# Side-chain replacements in a minibinder directed at a Rhodospirillales response regulator

Target, a response regulator transcription factor from Rhodospirillales (possibly a single domain): MNLPGDTILKMEKQEKALDRNPVVYIVDDDQAVRHSLEWLLGDGEFEVRTFASAIEFLDTLDPMQPGCLVADVRMPGMSGLELQHEIKARGIDLPVIIITGHSDRNMALRAMSAGAVNFLEKPLNDEMLIAMIRKALGESPNDGPSAS

Starting minibinder, 93 residues: SRIEKLLEKIRAEKKKLRELIKQFPEFAQRLEDLQTLEEVIKEKKEAGELDEDAAEMLEEAFEMIVKYIEEDYEEAMRRERRRRRRRRGRRRR

Co-folded model of the target and the binder:
Amino acid sequence: MNLPGDTILKMEKQEKALDRNPVVYIVDDDQAVRHSLEWLLGDGEFEVRTFASAIEFLDTLDPMQPGCLVADVRMPGMSGLELQHEIKARGIDLPVIIITGHSDRNMALRAMSAGAVNFLEKPLNDEMLIAMIRKALGESPNDGPSAS
Amino acid sequence: SRIEKLLEKIRAEKKKLRELIKQFPEFAQRLEDLQTLEEVIKEKKEAGELDEDAAEMLEEAFEMIVKYIEEDYEEAMRRERRRRRRRRGRRRR
């Protein structure tokens, strides 16, 4: 972007430029869930990165990387709700989809108040998850009628 | 307004659930989900945080709850059909 004098621009979203694929971040302390989601989502449409804890994810998060976060609401250490609050407190614009078990729905609905874009109950429906991820990333392949 | 229409939809769904709970008590949890969503809407309104993005997120949360209510209902109906078949075609146990 830029021309000489405007290099601080940087930042124009550089247009995504470098052809970065959006990253789907998965934060869940259950290794079987992380593997299952890597397999489901990593077929070439998305780059998937998984983390076993919210803290590990936060330590490596690049706020300029486009993507979305899929996070379990109940995790040891830092919960998905606490993670959502921390992302908001840092001013990071990262869409968050919350995954909840049967007994944690109140916590998941509270995450909506903190700005999560949606939630899903376990066991996860593959089609619903993929559709939510696409929407969170701004992809709407043939959705048609703007509706409203 | 957009939020008032959402609250009307939530209220209507709660009314349907109160009738449904008379036969299927497990739907009490979904009623509680809708009550929590109403609380979240009130909190956002009181904080002055109900912009268009928040309204859209809250509408999507409502739509997800409705989807789960529909799935729960389909499961309840499958159980009812199995119960009827056992009473008619086999000995009960």

The site on the target included helical residues Arg105, Asn106, Leu109, Arg110, Met112 and Ser113, a loop through Gly115 and Val117, and a strand from Asn118 to Glu121. Met128, Met132 and Lys135 lay on another helix. Helix 2 of the binder mainly faced the Arg105–Ser113 stretch, while helix 3 reached across the loop, the strand and the second helical patch.

All structures and effects described here came from computation, and none was measured experimentally. Each mutant was compared with its parent, the best design up to that point. Replacements always refer to the binder.

## 1. p.Met57His

Met57, in binder helix 3, lay against the target's loop residues Gly115 and Val117. Predicted affinity increased with histidine, and this mutant became the parent. His57 retained only the Val117 contact, so the contacts did not explain the gain. A less flexible, more polar side chain may have suited a loop with exposed backbone.

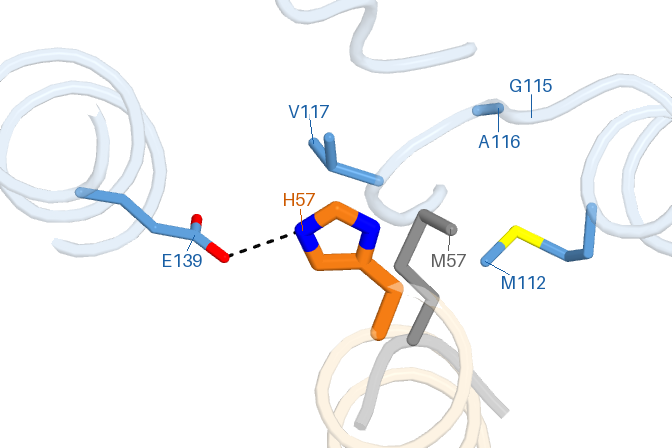
p.Met57His beside target Met112, Gly115, Ala116, Val117 and Glu139, with the old side chain in gray, the new one in orange and target residues in blue. In every panel, a dashed line is a polar contact in that particular model; some don't hold up in repeat predictions, and the text doesn't count them.

## 2. p.Gln29Phe

In helix 2, Gln29 only grazed target Arg105. The replacement left predicted affinity essentially unchanged and was not kept. Phe29 rested against both His102 and Arg105 of the target. Although aromatic rings can stack with such side chains, the extra contact apparently added little here.

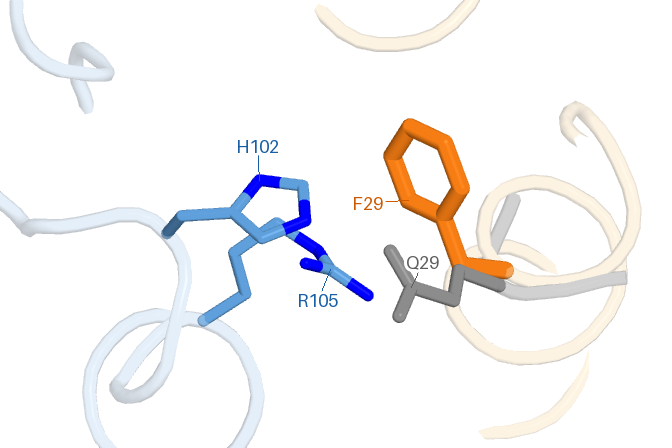
p.Gln29Phe with target His102 and Arg105.

## 3. p.Lys67Ile

Lys67 of helix 3 touched target Met128. Isoleucine gave a predicted gain and was carried forward. Ile67 met the same methionine, suggesting that the nature of the side chain mattered: a branched hydrocarbon probably made a better neighbor for this nonpolar residue than a flexible, charged lysine.

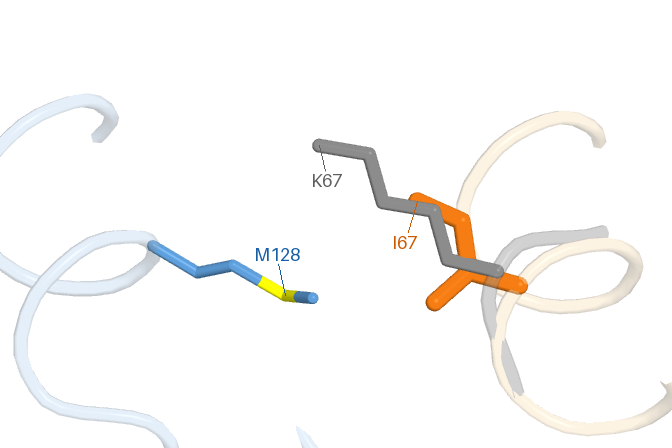
p.Lys67Ile with target Met128.

## 4. p.Arg30Lys and p.Glu60Met

Arg30 in helix 2 formed a salt bridge with target Glu121 while lying near the similarly charged Arg105. Glu60 in helix 3 was hydrogen-bonded to target Asn118 and ion-paired with Lys135. Together the replacements caused a large predicted loss, and the parent was retained.

Lys30 remained near Arg105 without reaching Glu121, and Met60 had no persistent partner. Binder Met64 also lost target Phe119, although Gln29 gained contact with target Arg105 and Tyr68 with Met128. Removing polar anchors from both helices was a plausible cause, but the cost could not be divided between the two replacements.

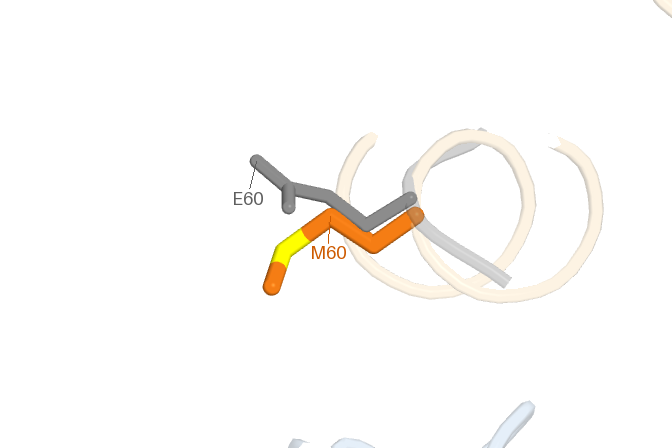
p.Glu60Met, with the old binder superposed on the new pose and no target residue near enough to be drawn.

## 5. p.Met64Ala

Met64, in helix 3, occupied a hydrophobic patch formed by target Phe119, Met128 and Met132. With alanine, predicted affinity decreased, so Met64 stayed. Ala64 reached only Phe119. Other contacts shifted, with binder Tyr68 now meeting target Met128, but in this parent they apparently did not make up for the lost reach to the two methionines.

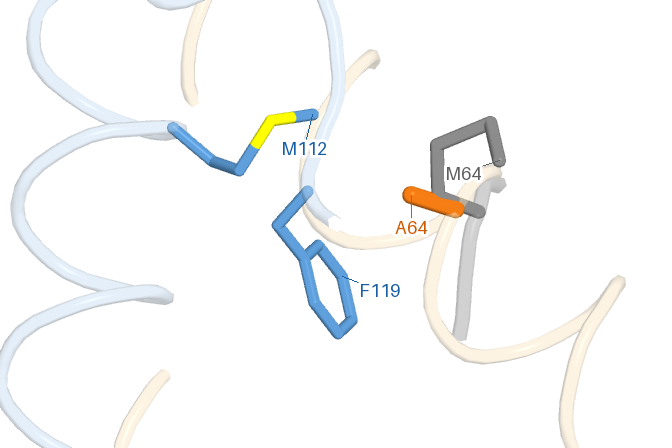
p.Met64Ala with target Met112 and Phe119, the old binder being superposed on the new pose.

## 6. p.Val40Ile and p.Glu60Arg

Val40 of helix 2 sat against target Arg110 and Ser113, and Glu60 still engaged target Asn118 and Lys135. A large predicted gain followed, and the double mutant became the parent.

Ile40 contacted Leu109 and Arg110. Arg60 lay along Met112 and Asn118 and hydrogen-bonded to the backbone of Val117, while binder Met64 lost contact with target Met128. The larger aliphatic residue at 40 and arginine's long, hydrogen-bonding side chain may each have improved the fit, but neither was tested alone. The predicted gain came even though the salt bridge to Lys135 gave way to two neighboring positive charges.

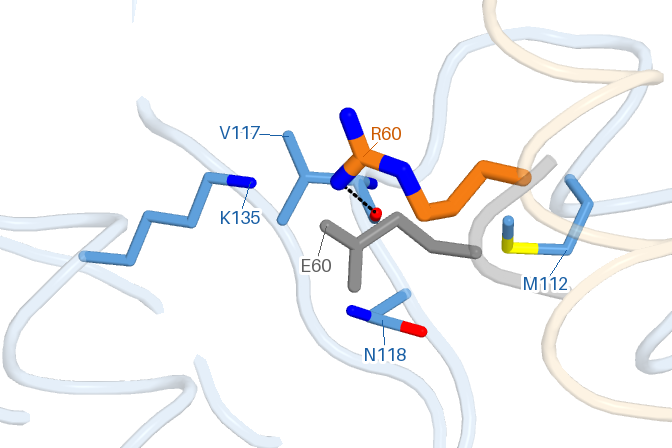
p.Glu60Arg with target Met112, Val117, Asn118 and Lys135.

## 7. p.Arg30Gly

Arg30 still paired with target Glu121, close to Arg105. Glycine lowered predicted affinity and was rejected. Gly30 made no lasting contact, and binder Met64 lost target Asn118. The salt bridge was probably worth more than any relief from repulsion by Arg105, consistent with mutant 4, which also lacked it. Glycine may additionally have destabilized the helix.

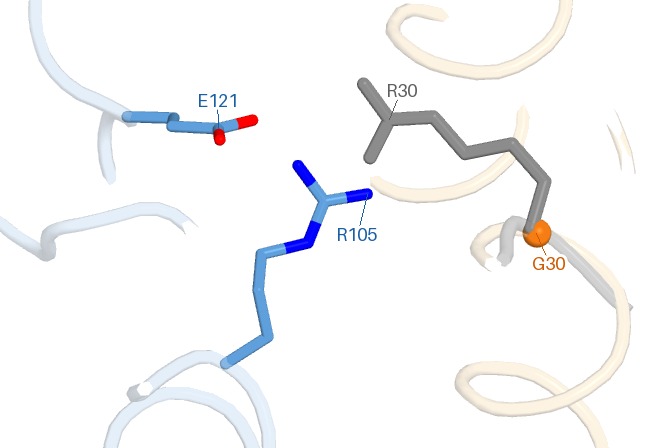
p.Arg30Gly with target Arg105 and Glu121.

## 8. p.Ala54Met

Ala54 in helix 3 made marginal contact with target Ser113. Predicted affinity was about the same with methionine, and the parent stood. Met54 met Ser113 more fully, and binder His57 gained a hydrogen bond to the backbone of target Gly115. A small polar serine presumably offered methionine little hydrophobic surface to bury.

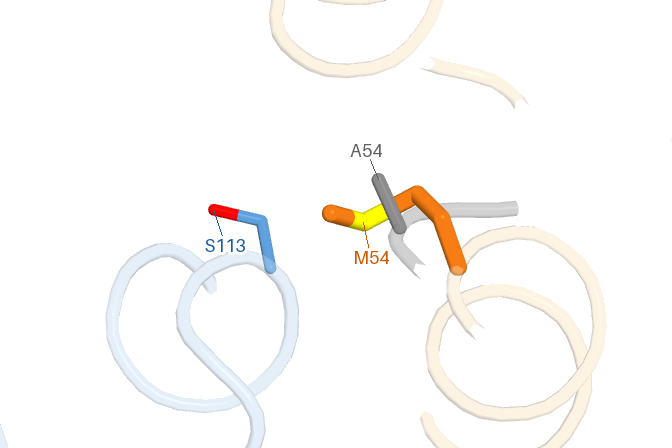
p.Ala54Met with target Ser113.

## 9. p.Lys5Glu and p.Gln29Phe

Lys5, in helix 1, had no regular contact with the target. In this parent, Gln29 touched target His102 and hydrogen-bonded through its backbone to Arg105. The pair produced no appreciable change in predicted affinity and was dropped. Glu5 likewise stayed off the interface, while Phe29 kept both interactions and also lay against Arg105. As in mutant 2, the added ring seemed to contribute little.

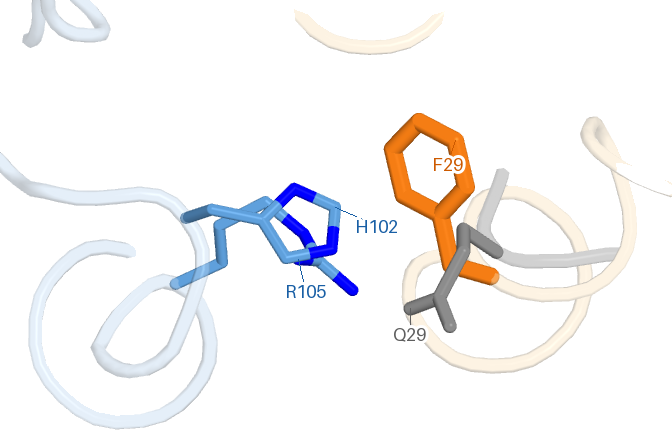
p.Gln29Phe with target His102 and Arg105.

## 10. p.Glu71Met

Glu71 of helix 3 brushed target Asn125 and Met128. Neither a predicted gain nor a loss emerged, and glutamate was retained. Met71 had only a glancing contact with Asn125, so this position was probably too peripheral for methionine to join the hydrophobic patch.

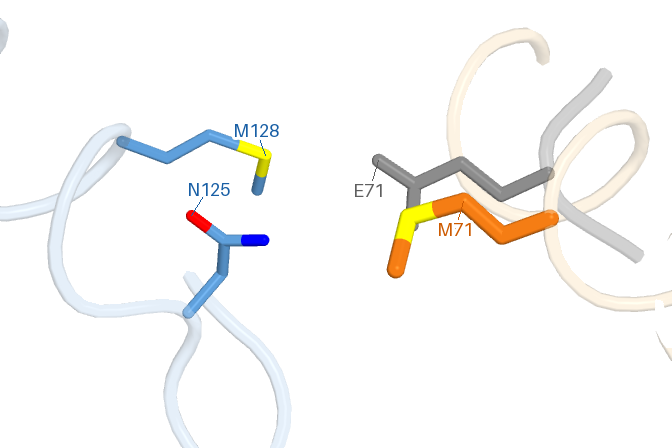
p.Glu71Met with target Asn125 and Met128.

## 11. p.Gln29Pro

Gln29 met target His102 and used its backbone to bond with Arg105. Proline left predicted affinity roughly level and was not adopted. Pro29 lost the His102 contact but preserved the hydrogen bond, suggesting that the contact with His102 was dispensable.

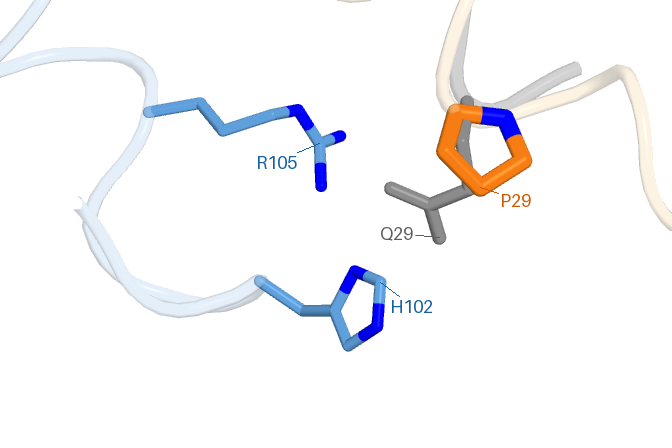
p.Gln29Pro with target His102 and Arg105.

## 12. p.Tyr68Leu

Tyr68 in helix 3 lay against Phe119 and Glu121 of the target strand and hydrogen-bonded to the Glu121 backbone. The result was a predicted loss, and tyrosine was kept. Leu68 touched both residues but lacked the hydrogen bond. Binder Arg60 and Met64 also lost target Asn118, although Met64 regained Met128. Tyrosine's hydroxyl group probably anchored the helix to the strand in a way that a hydrocarbon could not.

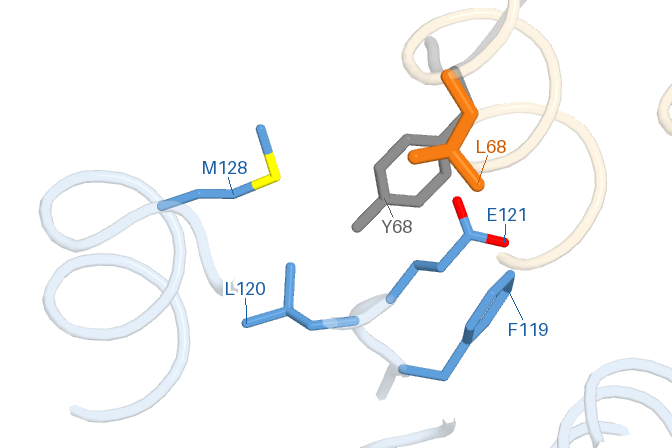
p.Tyr68Leu with target Phe119, Leu120, Glu121 and Met128.

## 13. p.Gln29Phe and p.Arg87Gly

Gln29 engaged target His102 and Arg105 as before, whereas Arg87, late in helix 3, had no stable partner on the target. Predicted affinity hardly moved, and the parent was unchanged. Phe29 rested on His102 and Arg105 without the backbone hydrogen bond, and Gly87 remained outside the interface. Even that bond therefore appeared nonessential, at least with phenylalanine present.

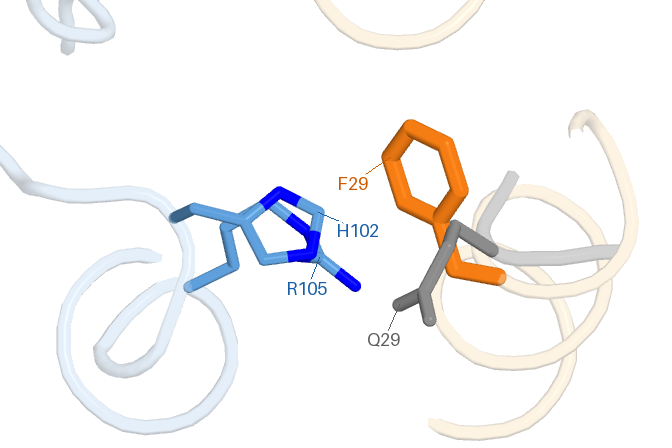
p.Gln29Phe with target His102 and Arg105.

## 14. p.Ala61Val

Ala61 of helix 3 sat against target Met112. Predicted affinity decreased sharply with valine, which was discarded. Val61 touched Ser113 as well as Met112, but binder Leu58 lost Ser113, Arg60 lost Asn118, and Asp33 shifted its packing from Arg105 to Leu109. The branched side chain was probably too bulky for a close-fitting position and disturbed the seating of its neighbors.

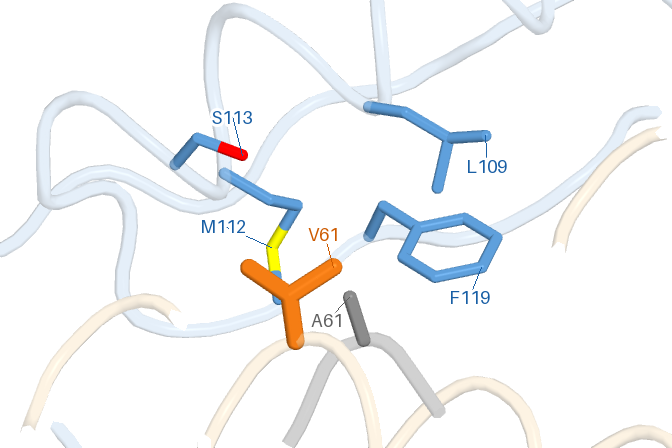
p.Ala61Val with target Leu109, Met112, Ser113 and Phe119.

## 15. p.Met64Ala

In the current parent, Met64 contacted target Asn118, Phe119 and Met132. This time, alanine had little effect on predicted affinity, and it was not carried forward. Ala64 again reached only Phe119, and binder Arg60 lost Asn118. Binder Gln29, Asp33 and His57 gained interactions with target Arg105, Leu109 and the Ser113 backbone, respectively.

The contrast with mutant 5 suggested that the value of Met64 depended on context. It had already lost Met128, and Ile40 and Arg60 may have made the interface less reliant on it.

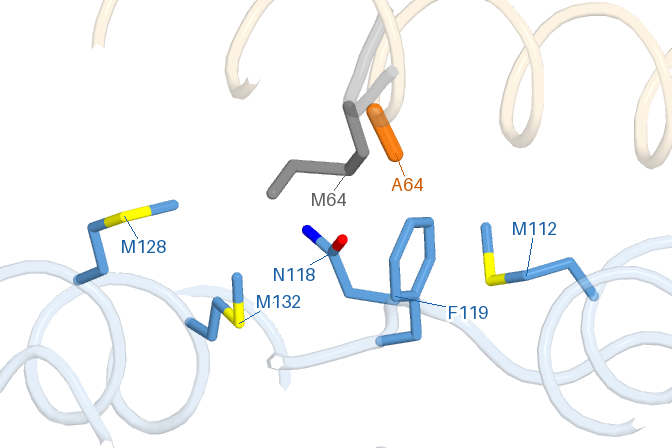
p.Met64Ala with target Met112, Asn118, Phe119, Met128 and Met132.

## 16. p.Gln29Asn

Gln29 retained its contact with target His102 and its backbone bond to Arg105. The shorter amide gave a predicted affinity comparable to the parent's and was not kept. Asn29 preserved the backbone bond and added a hydrogen bond to His102, while binder Thr36 lost target Asn106. A bond at this apparently peripheral position may have offered little advantage over bonding to water.

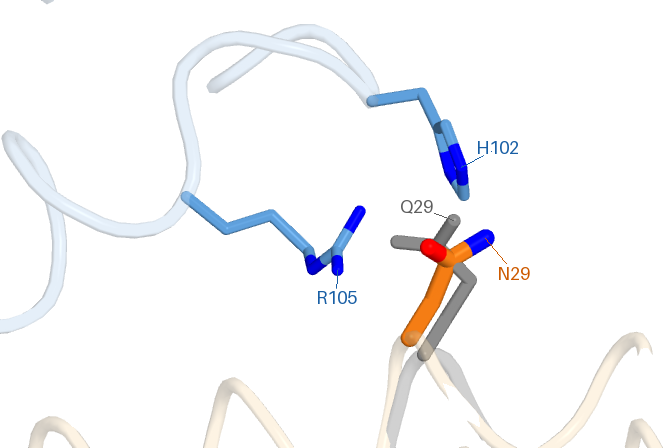
p.Gln29Asn with target His102 and Arg105.

## Final design and preferences of the target

The best design was mutant 6, which carried p.Val40Ile, p.Met57His, p.Glu60Arg and p.Lys67Ile. Its predicted affinity was far above that of the starting binder, and its interface was modelled with confidence.

Final sequence: SRIEKLLEKIRAEKKKLRELIKQFPEFAQRLEDLQTLEEIIKEKKEAGELDEDAAEHLERAFEMIVIYIEEDYEEAMRRERRRRRRRRGRRRR

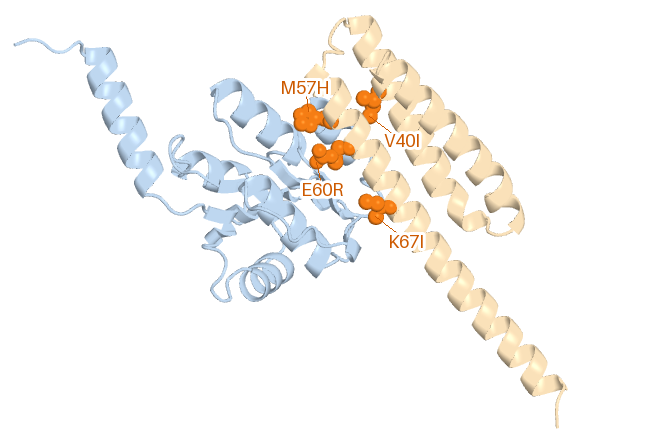
The final complex, with the target in pale blue, the binder in pale orange and side chains that differ from the start as orange spheres.

On binder helix 2, the predictions favored Arg30 for its salt bridge to target Glu121, and Ile40 against Leu109 and Arg110, the latter tested only together with Arg60. Binder Asp33 and Glu43 paired with target Arg105 and Arg110 in both the starting and final models but were never varied.

On helix 3, they favored histidine at 57 beside the target loop, arginine at 60 within reach of the Val117 backbone, a small residue at 61 against Met112, and tyrosine at 68 to bond with the Glu121 backbone. Isoleucine was preferred to lysine at 67, although its Met128 contact was not evident in the final model. Methionine at 64 suited the Phe119–Met132 patch but mattered less in the later parent.

The predictions argued against adding bulk at 61, giving up the polar anchors at 30 and 68, or combining Lys30 with Met60. Replacements at 29, 54 and 71, and those away from the interface at 5 and 87, brought no predicted benefit, even where they added contacts.